Client: The target is a putative nucleotidyltransferase from Methanomicrobiales.

Target sequence: MVDAKVLEAVNYFSKIIRESGIHIDSIILFGSSSTGLTRPGSDIDLAIISDDFAGRDIFDRALLTRDAELNTIKKFRVPLDIVTLTTEELADTASPIAGTLRNGIALLPTSSV

Starting minibinder: SKRYFKLSPEEEKIASSAWEIVKKRAAENGEKEVTVEVLKNNMRYVAKFIPTPRLAKLVFLYLLIREVDQ

Folding the sequences together gives this model.
Amino acid sequence: MVDAKVLEAVNYFSKIIRESGIHIDSIILFGSSSTGLTRPGSDIDLAIISDDFAGRDIFDRALLTRDAELNTIKKFRVPLDIVTLTTEELADTASPIAGTLRNGIALLPTSSV
Amino acid sequence: SKRYFKLSPEEEKIASSAWEIVKKRAAENGEKEVTVEVLKNNMRYVAKFIPTPRLAKLVFLYLLIREVDQ
Repeated sequence: MVDAKVLEAVNYFSKIIRESGIHIDSIILFGSSSTGLTRPGSDIDLAIISDDFAGRDIFDRALLTRDAELNTIKKFRVPLDIVTLTTEELADTASPIAGTLRNGIALLPTSSV
Repeated sequence: SKRYFKLSPEEEKIASSAWEIVKKRAAENGEKEVTVEVLKNNMRYVAKFIPTPRLAKLVFLYLLIREVDQ
């Protein structure tokens, strides 16, 4: 079961990303937050899947997610570890990070509008 | 300003070394200051000498906030 504070932080992060014009294809919670092995001060490990990341390297993607990351850390006082992938990168069977994410928890967007 | 991306002393040494390389390369290319775009472009080179992509991202954001966003 995912902690309510973690879900609130993810929803807040996602809202800022969407407001910046990025379409989120899916969100995956991984690492200790996904297995229930969390400890106080543990990072929230979050993967953002978006085809808007296509053609952009890790530094371009870091700039696109910077405001959402900083504002979420400030509001919730929780460390975030954000990874970014396209749907093609997620589907890559040779990718170690994609393999890790297949064991994560897919979070549905808060879609009530 | 506030520091949201805390680095260990060892990681701070990596960031300091990266910043010196970025400044040297920017000066060699005739840049009068390191803008966001200049930092980003030079981090692509510097990242080759940083142990992990995660640390390279952290170094980039650390330098951006500390040295470029003023």

Consultant: Every structure and outcome here comes from comparing computed models of the complex, and none is measured.

Client: The first variant is K57->M. Binder K57, in helix 3, rests against target A62, forms a salt bridge with E69 and hydrogen bonds to the backbone of I82. What happens?

Consultant: It ranks worse than the start, which remains our reference, the best design so far. Methionine keeps the A62 contact but loses both polar links, probably because it has no charge and no donor group. Binder Y4 also loses target K74.

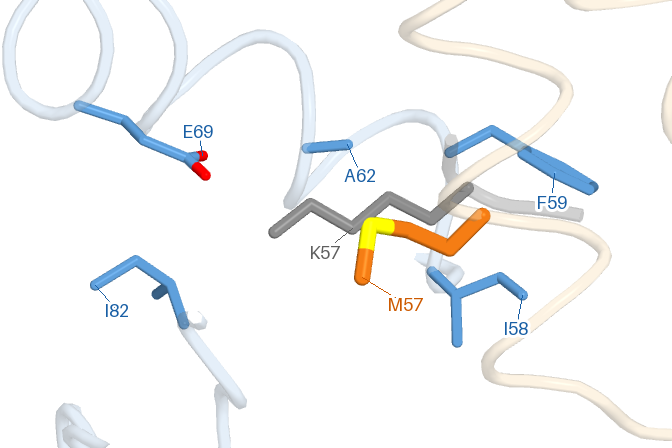
K57->M near target A62, E69 and I82, with the old side chain gray, the new one orange and target residues blue. These views use one predicted model apiece and draw its polar contacts as dashes; the text goes by what most predictions agree on, which may be fewer bonds.

Client: What about K57->N, putting an amide where the lysine meets target A62, E69 and I82?

Consultant: Predicted affinity falls sharply. Asparagine only grazes target I58, F59, A62 and I82, and binder Y4 comes away from target L70. Polarity alone seems insufficient when the side chain is short and neutral.

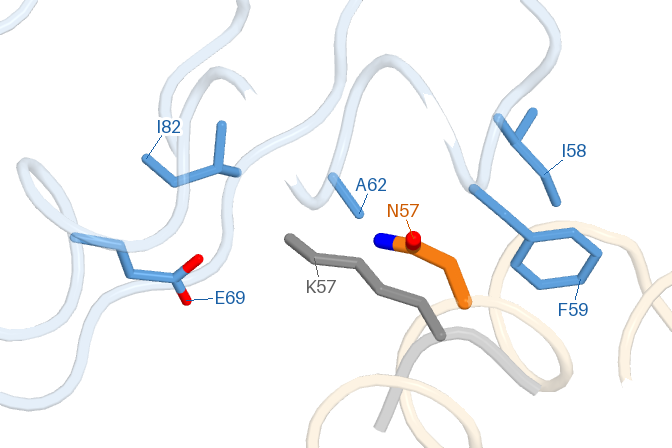
K57->N with target I58, F59, A62, E69 and I82.

Client: Binder P53, in helix 3, just brushes target I58. How does P53->Y fare?

Consultant: Computed binding goes down. The tyrosine lies against target P96 and I97, but the binder sits differently on the target. The new contacts may not repay that rearrangement, or the proline may help shape the helix.

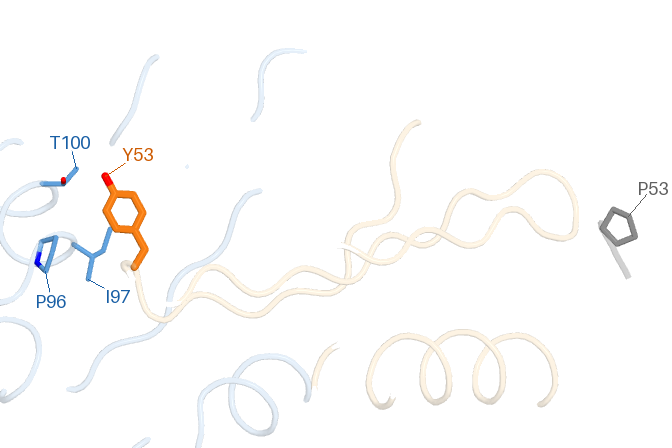
P53->Y with target P96, I97 and T100, the old binder superimposed on the new pose.

Client: Binder D69, in a loop, makes a salt bridge with target R66. What does D69->W do?

Consultant: The swap is computed to be unfavorable. Tryptophan leans on R66, but the charge pairing is gone, and a bulky ring is apparently a poor exchange for it in this setting.

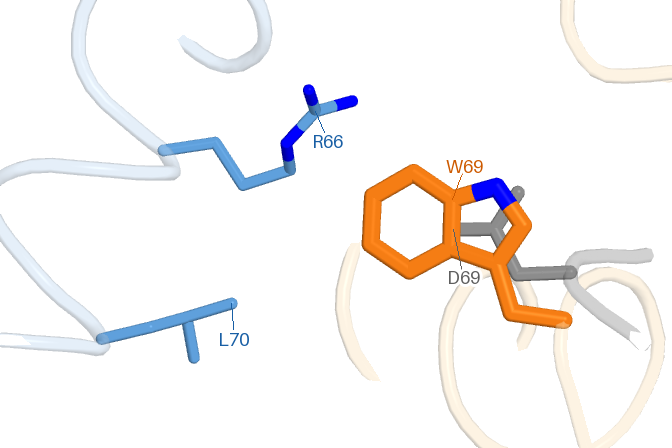
D69->W with target R66 and L70.

Client: Take M43->Y and F60->Y together. Binder M43, in helix 2, touches target F59, while binder F60, in helix 3, covers target F59, A62 and L63.

Consultant: That variant ranks far worse, and the binder can no longer be placed reliably. Extra bulk and hydroxyl groups may disrupt a snug hydrophobic cluster around target F59, though neither swap can be blamed separately.

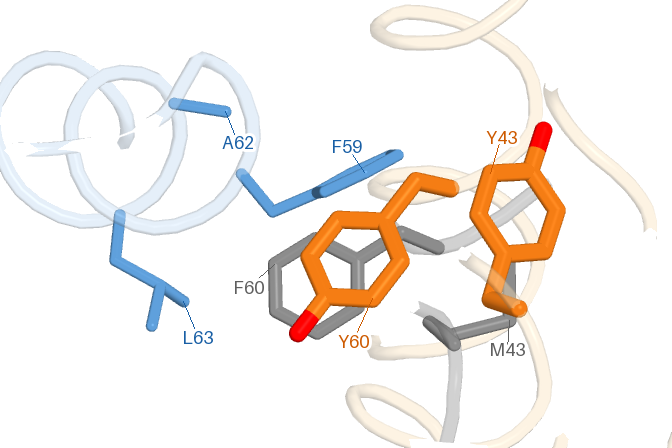
F60->Y and M43->Y with target F59, A62 and L63.

Client: And R54->E with A56->L? Both are in binder helix 3, where R54 is at the edge of contact with target D81 and A56 sits against target F59.

Consultant: Computed binding drops steeply. Binder E54 has no lasting partner, while L56 still meets F59. Binder R44 loses its salt bridge to target D60, and binder A47 loses F59. Leucine may crowd the cluster, and glutamate may be repelled by D81, but the pair leaves these explanations tangled.

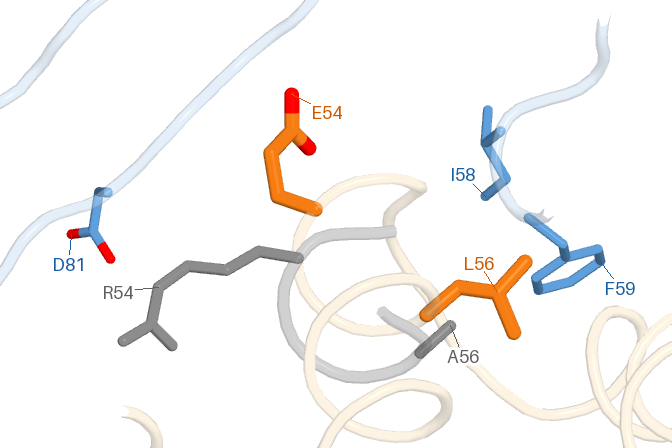
A56->L and R54->E with target I58, F59 and D81.

Client: Binder L64, in helix 3, lies along target R66. What comes of L64->D?

Consultant: It is computed to be strongly unfavorable, with no dependable bound arrangement. An acid beside arginine sounds attractive, but aspartate removes nonpolar surface and suits helices poorly, either of which could outweigh the attraction.

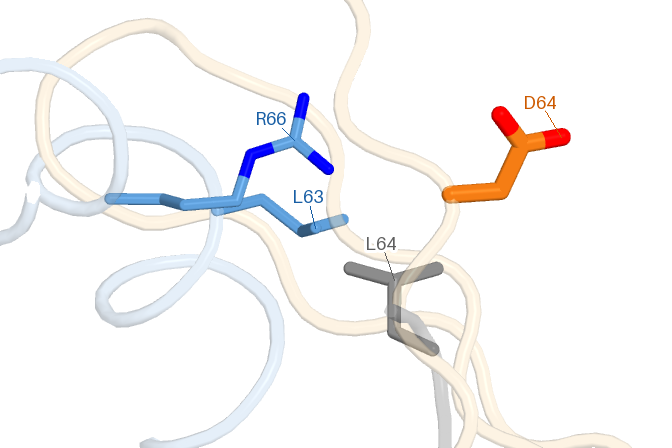
L64->D with target L63 and R66, the variant superimposed on the earlier design's pose.

Client: In helix 2, binder K40 touches target F59 and pairs with target D60. How about K40->L?

Consultant: Predicted affinity falls a long way, and the binder's position becomes uncertain. Lysine probably does two jobs here, offering its carbon chain to the ring and its charged tip to the acid. Leucine could do only the first.

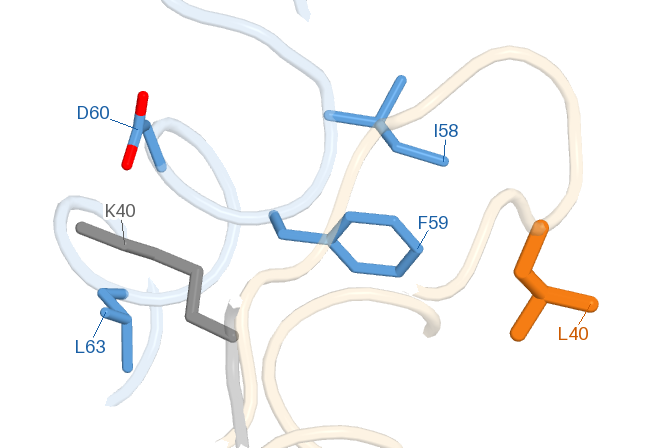
K40->L with target I58, F59, D60 and L63, the variant overlaid on the earlier design's pose.

Client: Suppose M43->V comes with K57->V. Binder M43 contacts target F59, and binder K57 reaches target A62, E69 and I82.

Consultant: The pair ranks worse. V43 still touches F59, while V57 settles against target I58 and F59 without the lysine's polar links. Losing those plausibly hurts, as in the earlier swaps at 57, although the shorter side chain at 43 may contribute.

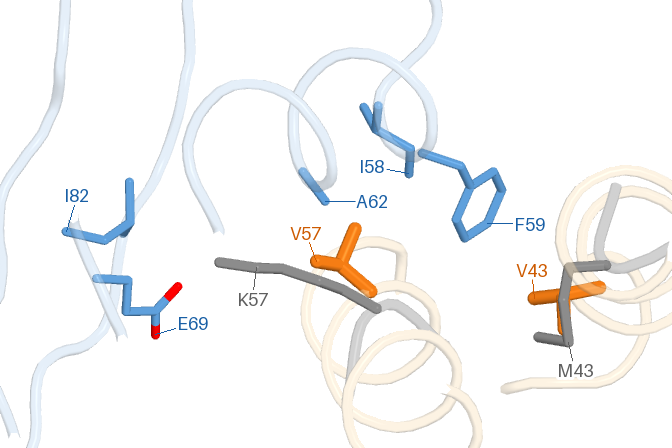
K57->V and M43->V with target I58, F59, A62, E69 and I82.

Client: How does K57->W compare, with a large ring replacing the lysine beside target A62, E69 and I82?

Consultant: It ranks far below the reference, which is still the start. Tryptophan touches target I58, R61, A62 and I82, yet the salt bridge and backbone hydrogen bond vanish, and binder Y4 loses target K74. Broader packing seems unable to replace a positive tip.

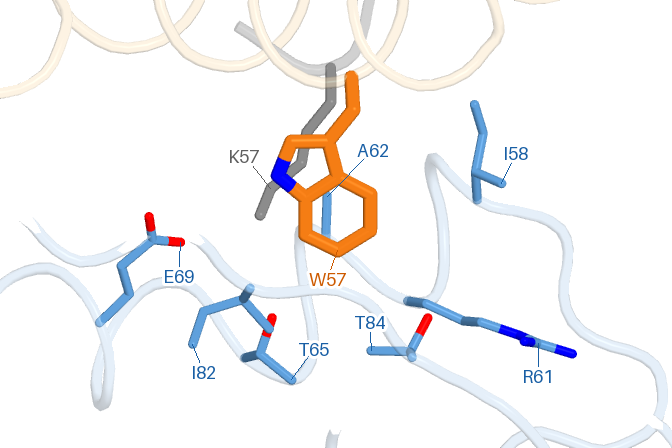
K57->W with target I58, R61, A62, E69 and I82.

Client: Binder I65, in helix 3, rests on target L70. What is the result of I65->E?

Consultant: Computed binding goes up, and this variant becomes the reference. Glutamate only skims L70, so its direct contacts do not explain the gain. The position may be exposed enough to prefer a charged residue, and glutamate generally fits helices well.

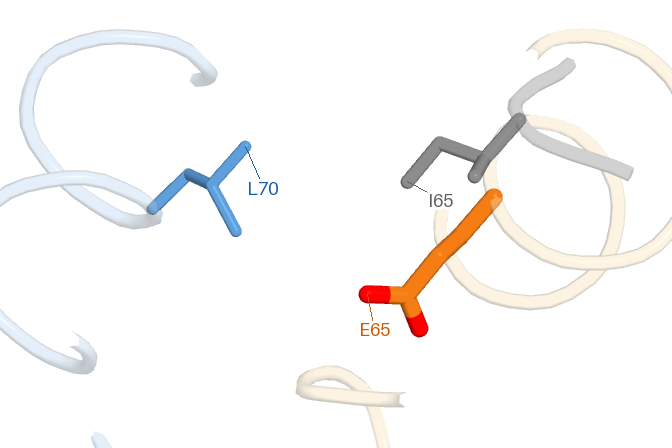
I65->E with target L70.

Client: With I65->E carried forward, consider M43->V plus L61->R. Binder M43 meets target F59, and binder L61, in helix 3, now contacts target A62 and R66.

Consultant: Predicted affinity falls heavily, and no trustworthy placement emerges. Arginine would bring positive charge into a packed spot near target R66, which could be costly. M43->V is never tested alone, however, so its share is unknown.

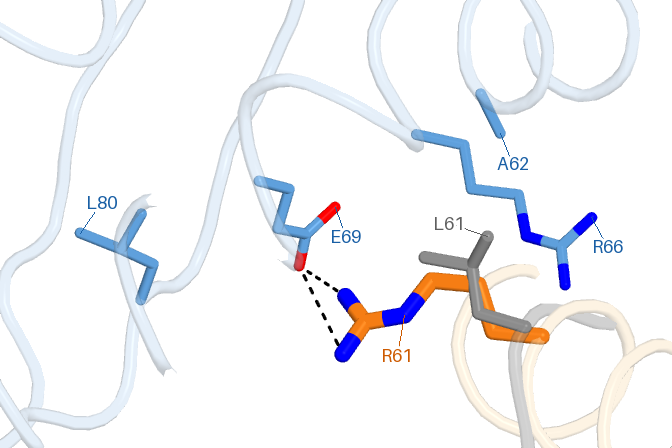
L61->R with target A62, R66, E69 and L80.

Client: What about Y4->F with F5->W, in the binder's N-terminal loop? In the reference, Y4 lies over target L70, I73 and K74, and F5 over target R66, E69, L70 and I73.

Consultant: Together they are computed to be unfavorable. F4 keeps L70 and K74, and W5 keeps E69 and L70, but both lose I73, and position 5 also loses R66. The original rings seem to match this target helix more closely, at least as a pair.

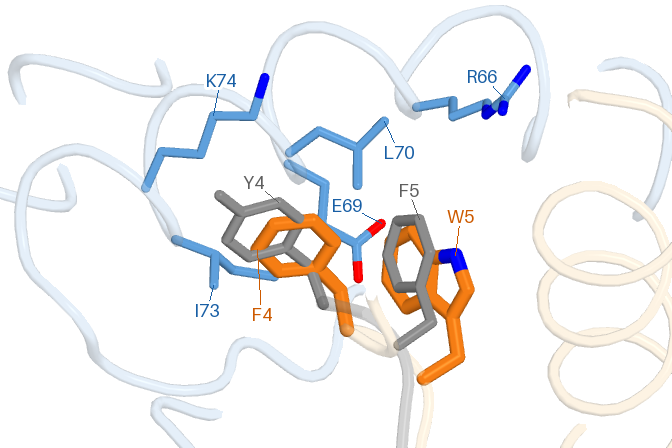
F5->W and Y4->F with target R66, E69, L70, I73 and K74.

Client: In the reference, binder K57 still meets target A62 and the I82 backbone, but its salt bridge is now with target D81. What does K57->R give?

Consultant: Predicted affinity rises, so the swap joins I65->E in the reference. Arginine lies against target A62 and I82, hydrogen bonds to T65 and forms a salt bridge with E69. Binder R54 also gains contact with target F30 and V83. Unlike the neutral replacements, arginine preserves a positive charge on a long chain, and its broad tip probably helps it engage T65 and E69 at once.

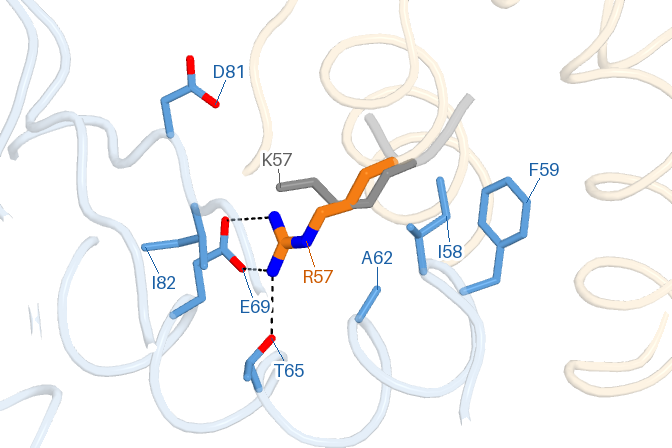
K57->R with target A62, T65, E69, D81 and I82.

Client: Binder E67, in helix 3, has no consistent contact with the target. How does E67->K rank?

Consultant: About level, so the reference keeps E67. Lysine finds no regular partner either, which suggests that this position is too far from the target for a charge reversal to matter.

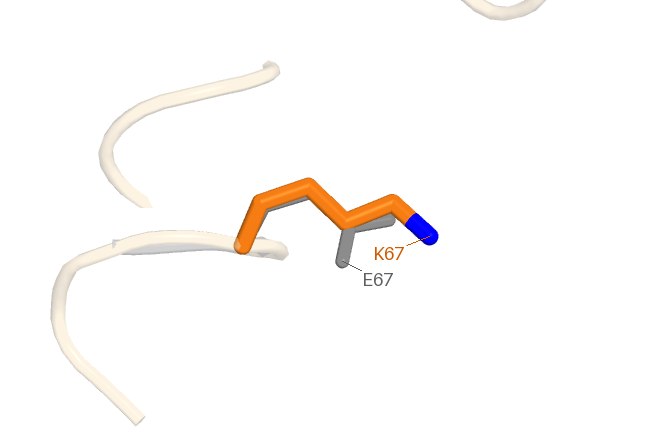
E67->K, with no target residue near enough to draw.

Client: Then L58->R with D69->L? Binder L58, in helix 3, has no stable target contact, while binder D69 pairs with target R66.

Consultant: This variant ranks better, and both swaps are kept. R58 only just reaches target D81, L69 grazes R66 without the salt bridge, and binder L64 loses its contact with R66. Those contacts do not account for the gain. Added positive charge near the acidic D81 might help, but neither swap is isolated.

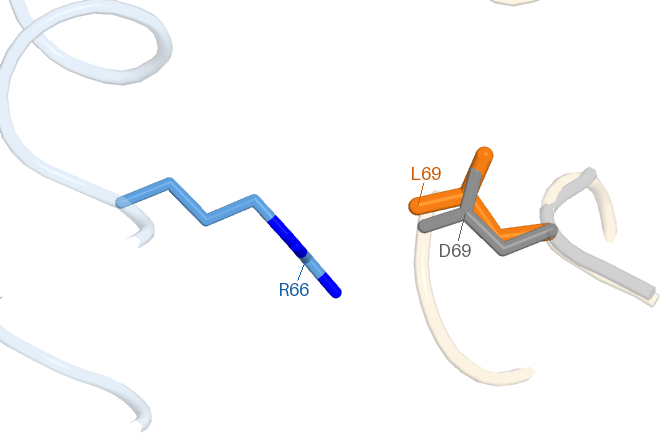
D69->L with target R66.

Client: Which design comes out best overall?

Consultant: The one carrying K57->R, L58->R, I65->E and D69->L. It ranks far better than the start, and its interface is predicted with confidence.

Final sequence: SKRYFKLSPEEEKIASSAWEIVKKRAAENGEKEVTVEVLKNNMRYVAKFIPTPRLARRVFLYLLEREVLQ

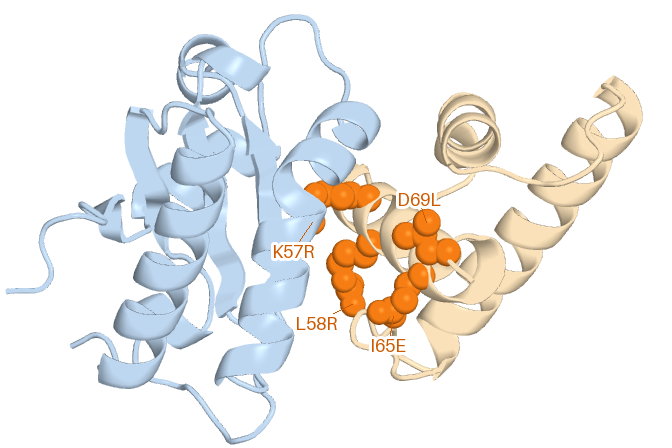
The whole final complex, with the target pale blue, the binder pale orange and side chains that differ from the start as orange spheres.

Client: So what does this target want from a binder?

Consultant: The predictions favor a close hydrophobic fit around target F59, A62 and L63. Binder M43 and F60 and the small A47 and A56 surround F59, with V36 on L63 and L61 on A62 and R66. Positive side chains border this patch: binder K40 pairs with target D60, and binder R44 with target D57 and D60. Farther along, the aromatic binder residues Y4 and F5 cover target L70 and I73.

They also favor a long, positive side chain at binder position 57, with arginine ahead of lysine. Nearby, binder R54 forms salt bridges with target D45 and D81 in the final model. There is more freedom toward the binder's C-terminus: 65 prefers glutamate to isoleucine, 67 accepts either charge, and the salt bridge at 69 can go, at least when leucine there accompanies R58.

The modelled results argue against neutral residues at binder position 57, leucine at 40, tyrosine at 53, aspartate at 64 and tryptophan at 69. With less certainty, because those swaps come in pairs, they also discourage extra bulk around target F59, an acid at binder 54, arginine at binder 61 and different rings at binder 4 and 5.